Target: addiction module antidote protein, HigA family, from unclassified Candidatus Rokubacteria.

Target sequence: MKPRHPIHPGEILLEEFLRPAGLHQRQLAAKLGWTAAKLNELVKGKRGVTADSALDLAKALGTSPELWMNLQMMWDLRRAEIRRKAS

Starting nanobody (numbered sequentially, not by an antibody scheme): QVQLQESGGGLVQAGGSLRLSCAASGSISDINSMGWYRQAPGKLRELVAAIRFFDVPKYADSVKGRFTISRDNAKNTVYLQMNSLKAEDTAVYYCNARQLAFGGREDYWGQGTQVTVSS

Folding the sequences together gives this model.
Amino acid sequence: MKPRHPIHPGEILLEEFLRPAGLHQRQLAAKLGWTAAKLNELVKGKRGVTADSALDLAKALGTSPELWMNLQMMWDLRRAEIRRKAS
Amino acid sequence: QVQLQESGGGLVQAGGSLRLSCAASGSISDINSMGWYRQAPGKLRELVAAIRFFDVPKYADSVKGRFTISRDNAKNTVYLQMNSLKAEDTAVYYCNARQLAFGGREDYWGQGTQVTVSS
């Protein structure tokens, strides 16, 4: 069994979709129907994925929507654990 | 879990051709890329070819123009057509699949299939 360090959904989006395809954020934002700012905040890890955003990403990228929600859930859990240990 | 079943390796004369197949089964949702790596004795495993969702195929420089990767999405299978084979192509060829999984990325590997090119 291998423990996995949680990764922000924006990192997966950048490293597994945008960079390999040479796809600019502006192009993906247009396909999603999002502002450039919304997408940039997600990529930078400053914005989380909501269920609506997960559905948009799944449609545009050909993934399951659960992929994005699961990444977000693990990120939130890990951040809360770190916060509680720092208190 | 993802299981990878490779086929198509063997012995072939220089200048000849082989076609490798790799079928993915099991929990195959969100496989983001599939591809082929190879490893000759005493050398590091190197990328040969890969195909990602919505991306053009990528190839190692040493195989461009000779090898072609293709994908059958309905069967979750990738193929490697290897033409104009050379002795330097002799290696164990491994299928790889990268799944975007709970908490990150997971790589799965086949057992490998031997390709031997004789003069």

Every structure and outcome here is computed, and no affinity has been measured.

## Mutant 1

S33T+L100V has far lower predicted affinity than the starting nanobody, the first baseline. The binder's L100, in CDR3, rests against target E16, F17 and L67, while its S33, in CDR1, has no stable contact. The mutant cannot be placed reliably, perhaps because valine is too short to fill leucine's spot.

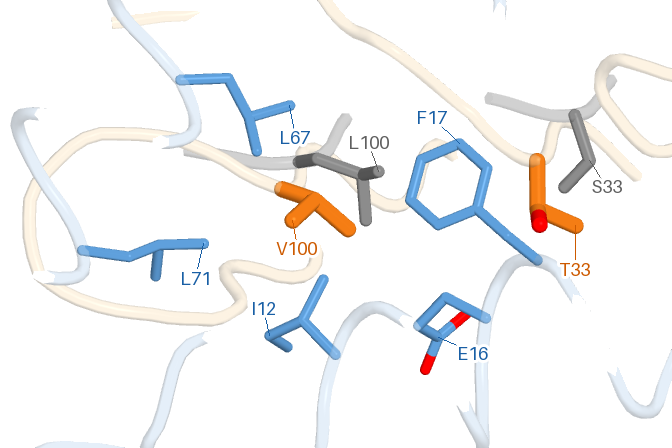
L100V+S33T with target E16, F17 and L67, showing old side chains in gray, new ones in orange and target residues in blue. These views use one predicted model apiece and draw its polar contacts as dashes; the discussion ignores those that don't recur across predictions.

## Mutant 2

S33T+L100V+F102Y also comes out far behind in the prediction. The extra swap adds a hydroxyl to a CDR3 ring that lies on target N70, M73 and M74. Again no dependable pose emerges, so tyrosine does not make up for the other two swaps.

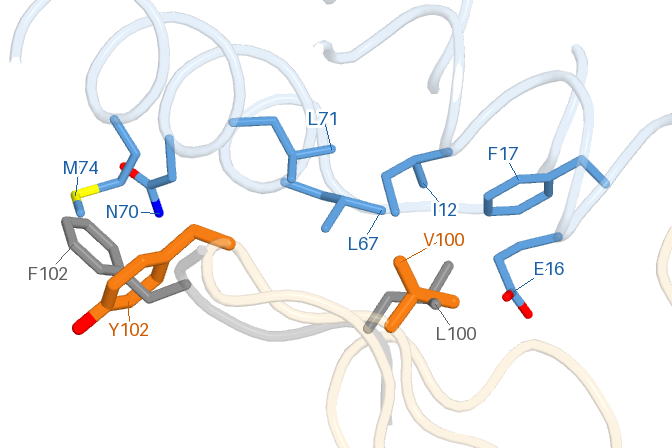
L100V+F102Y with target F17, L67, N70 and M74.

## Mutant 3

D55L+K58F+L100Y is expected to hurt badly, and the binding mode is uncertain. Neither D55 nor K58, both in CDR2, holds a contact in the baseline. Tyrosine at 100 may crowd target F17 and L67, though replacing two charges with greasy side chains could also matter.

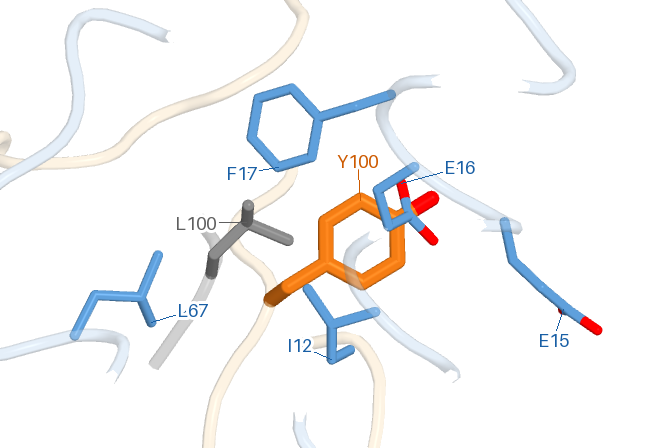
L100Y laid onto the baseline pose, beside target E16, F17 and L67.

## Mutant 4

With F53I+F102Y+E106Y, predicted affinity is higher, and all three swaps enter the baseline. In CDR2, F53 leans on target L61 and G62, whereas I53 meets target F17, a hydrophobic partner that may suit a compact, branched side chain. Y102 keeps target N70 and M74 but loses M73, and position 106 goes from grazing target R4 to grazing P3. Binder N32 also drops one hydrogen bond to target E16. No single swap can be credited.

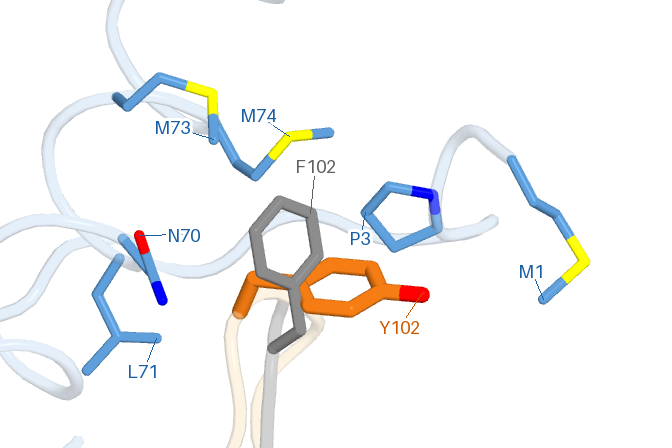
F102Y with target N70, M73 and M74.

## Mutant 5

N32Y+R105F+Y106F falls far behind in the prediction, with no trustworthy pose. In the baseline, R105 of CDR3 forms salt bridges with target E11 and E16, which phenylalanine cannot do. That is a likely cost. Tyrosine may also be too bulky where N32, in CDR1, hydrogen-bonds to the backbone of target E16.

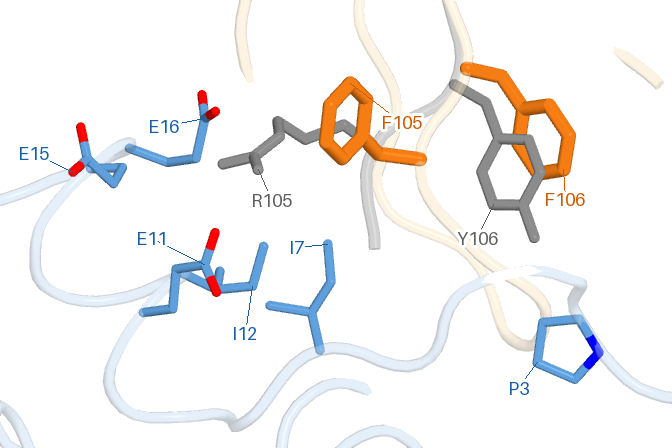
R105F+Y106F laid onto the baseline pose, near target P3, E11 and E16.

## Mutant 6

A101E+Y102F sharply lowers predicted affinity and leaves the pose unresolved. Phenylalanine at 102 already contacts target N70 and M74 in the starting design, so suspicion falls more on A101E. It puts a charge where a small CDR3 alanine brushes the hydrophobic target residues L67 and L71.

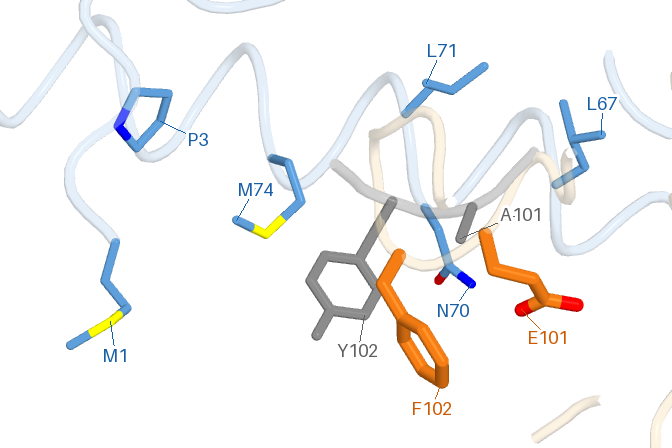
Y102F+A101E with target L67, N70, L71 and M74.

## Mutant 7

D30K+L100M is expected to hurt greatly. Binder D30, in CDR1, hydrogen-bonds to both the side chain and backbone of target S64, and lysine cannot take over as an acceptor. Flexible methionine may also fit target F17 and L67 less snugly than leucine. Without a reliable pose, both explanations are tentative.

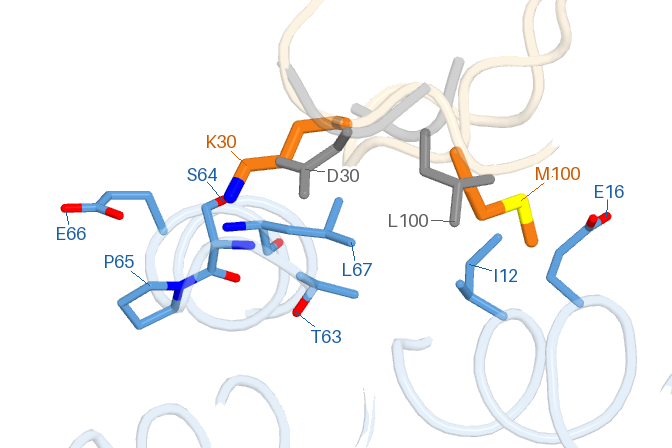
L100M+D30K laid onto the baseline pose, near target E16, S64 and L67.

## Mutant 8

N32K+V56P comes out ahead in the prediction and becomes the baseline. K32 keeps the hydrogen bond to the backbone of target E16 and adds packing and a salt bridge there, while giving up target F17. Elsewhere, binder F54 gains target L23 and binder R105 loses target I12. The new charge pair may help, but so may proline, which makes no lasting contact yet could stiffen CDR2.

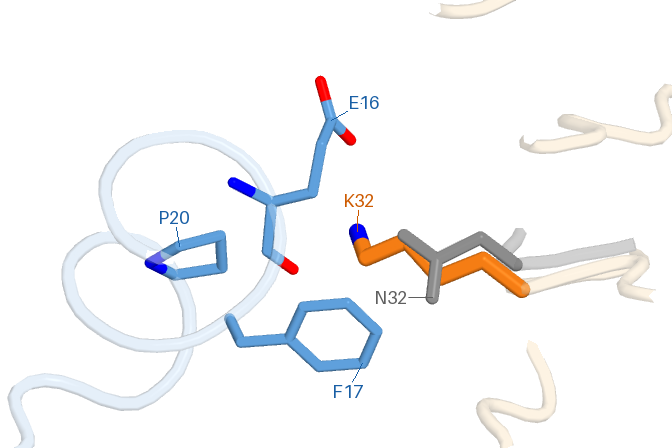
N32K with target E16, F17 and P20.

## Mutant 9

For K32H+L100F, predicted affinity is much lower, and no convincing pose is found. Histidine, shorter and mostly neutral, is unlikely to keep the salt bridge to target E16. Phenylalanine is another replacement for L100 in a losing mutant, suggesting that the surface at target F17 and L67 needs leucine's shape as well as its hydrophobicity.

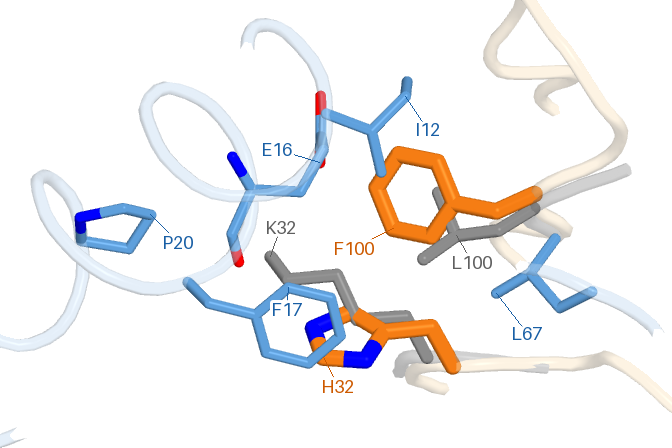
L100F+K32H laid onto the baseline pose, beside target E16, F17 and L67.

## Mutant 10

D30Y+G104D lands far behind in the prediction, with its placement in doubt. Tyrosine removes the carboxylate that bonds to target S64. In CDR3, G104 sits just within reach of target I7, I12 and L71, a nonpolar spot that probably has little room for aspartate.

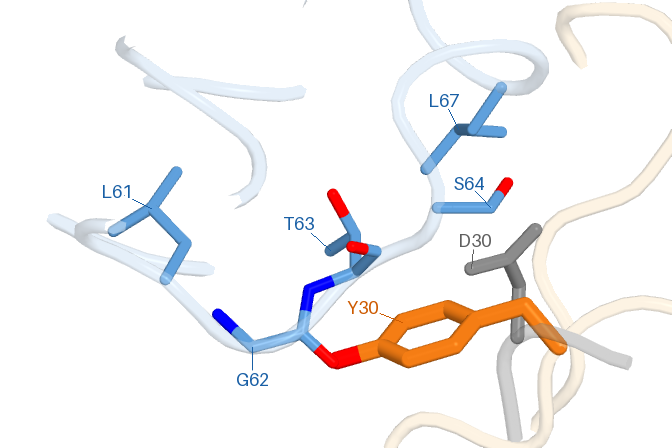
D30Y laid onto the baseline pose, near target T63, S64 and L67.

## Mutant 11

K32T+F54V+G103R is expected to hurt. T32 trades lysine's bonds to target E16 for contact with F17. In CDR2, F54 spans target F17, A21, L23 and L61, but valine reaches only F17 and L61, plausibly leaving this hydrophobic patch underfilled. R103 finds no steady partner where glycine skimmed target P3 and I7. New contacts from binder I53 to target G62 and binder R105 to target I12 do not compensate.

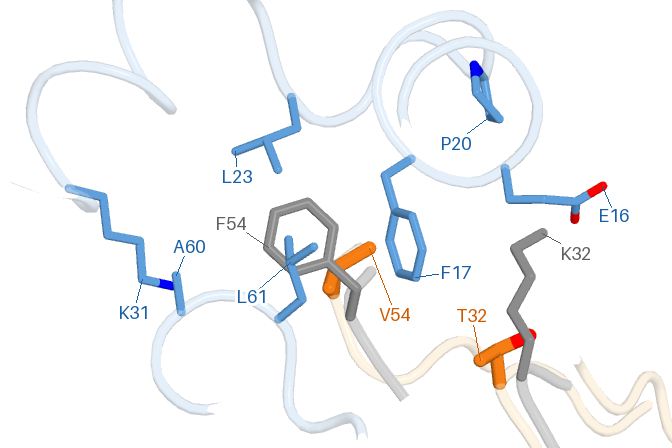
F54V+K32T with target E16, F17, L23 and L61.

## Mutant 12

K32A+A101S raises predicted affinity, and both swaps are carried forward. A32 loses all of lysine's contacts with target E16, so that salt bridge appears dispensable. S101, like alanine, only brushes target L67 and L71. These local contacts do not explain the gain. It may come from a small shift in seating, since binder R52 now rests on target P20 and binder K58 hydrogen-bonds to that proline's backbone.

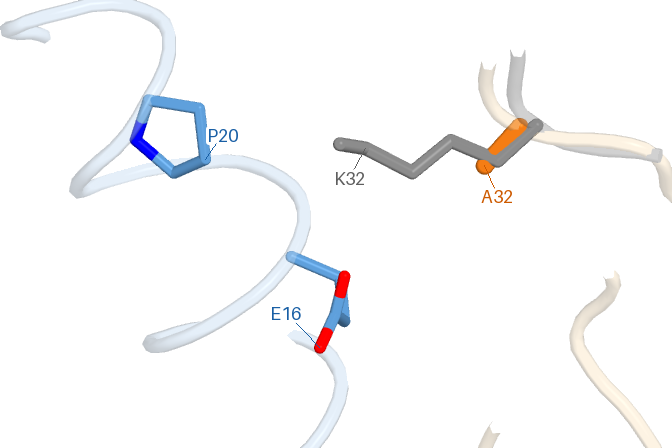
K32A with target E16 and P20.

## Mutant 13

I28T+I53F comes out far behind in the prediction. Position 28, in CDR1, has no stable contact either way. I53 sits against target F17 and G62, whereas phenylalanine only grazes L61 and G62. Its binder neighbor F54 gains target A60 but loses A21 and L23, suggesting that the larger ring unseats CDR2.

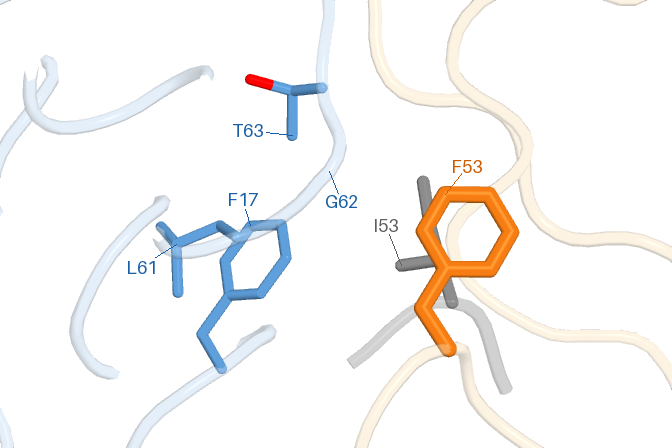
I53F with target F17, L61 and G62.

## Mutant 14

R52F+F54L gives much lower predicted affinity and no reliable pose. In CDR2, a rigid ring may not lie along target P20 as flexible R52 does. Leucine at 54, like valine earlier, probably covers less of the patch around target F17, L23 and L61.

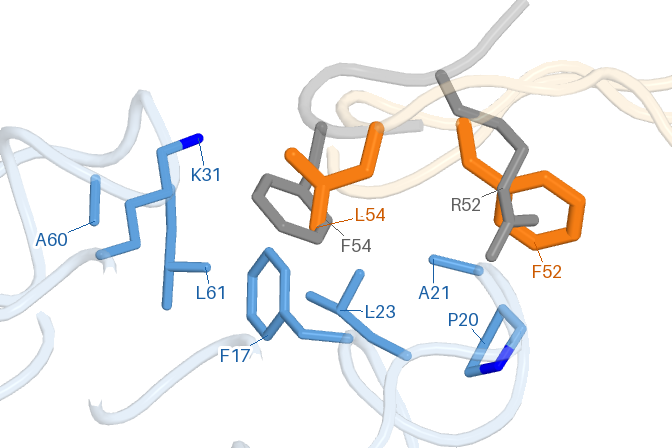
F54L+R52F with target F17, P20, L23 and L61.

## Mutant 15

R52F+I53F+F54L is expected to hurt severely. It replaces three consecutive binder residues that together cover target F17, P20, A21, L23, L61 and G62, and the pose becomes uncertain. All the replacements are hydrophobic, so greasiness alone seems insufficient here.

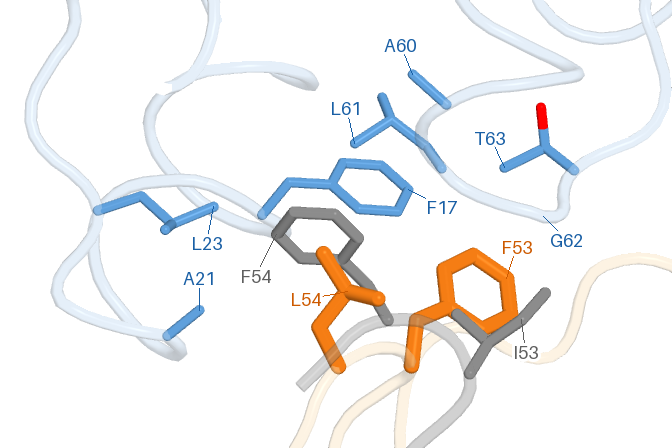
F54L+I53F with target F17, L23, L61 and G62.

## Mutant 16

With R52F+I53F, predicted affinity is again far lower. Keeping F54 does not secure a pose when the binder residues meeting target P20, F17 and G62 change. Mutant 13 retains a pose with F53, which hints that R52F adds harm of its own.

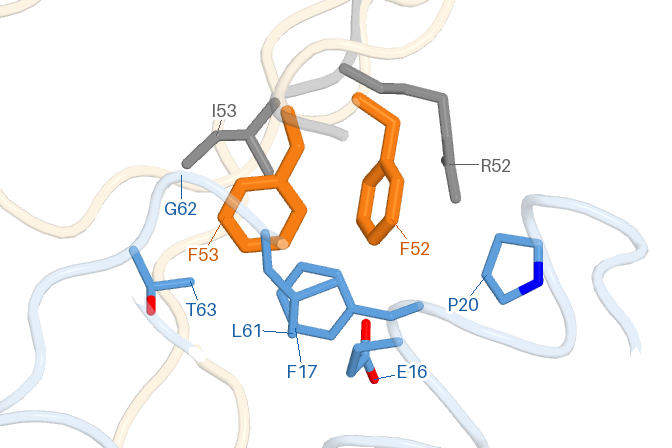
I53F+R52F laid onto the baseline pose, beside target F17, P20 and G62.

## Final design

Mutant 12 is the best overall, with a confidently modelled interface and far higher predicted affinity than the start. It carries N32A+F53I+V56P+A101S+F102Y+E106Y.

Final sequence: QVQLQESGGGLVQAGGSLRLSCAASGSISDIASMGWYRQAPGKLRELVAAIRIFDPPKYADSVKGRFTISRDNAKNTVYLQMNSLKAEDTAVYYCNARQLSYGGRYDYWGQGTQVTVSS

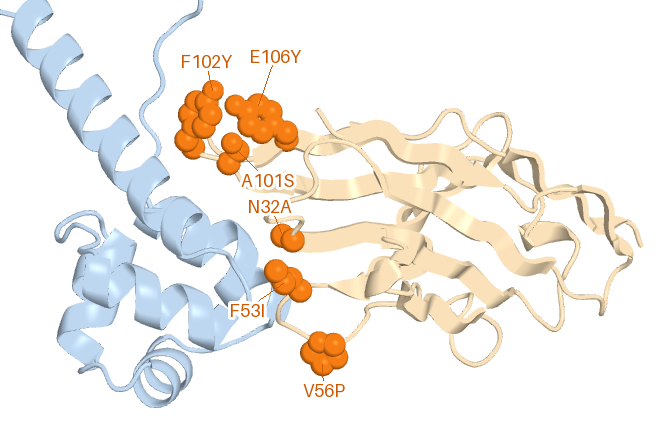
The final complex, with the target pale blue, the binder pale orange and side chains that differ from the start as orange spheres.

## What the target wants

The predictions favor a closely fitted hydrophobic core around target F17: binder I53 toward G62, binder F54 across A21, L23 and L61, and binder L100 against L67. Around it, they favor aspartate at 30 for target S64, arginines at 98 and 105 for the acidic patch at target E11 and E16, and an aromatic ring at 102 on target N70 and M74. Binder R52 and K58 hold target P20. Position 32 can be small.

Mutants fare worse in the predictions when they replace L100, enlarge I53, shrink F54, remove D30, R52 or R105, or put acids at 101 or 104 beside the target's nonpolar residues. Because the swaps all come in combination, these preferences for individual positions remain inferences.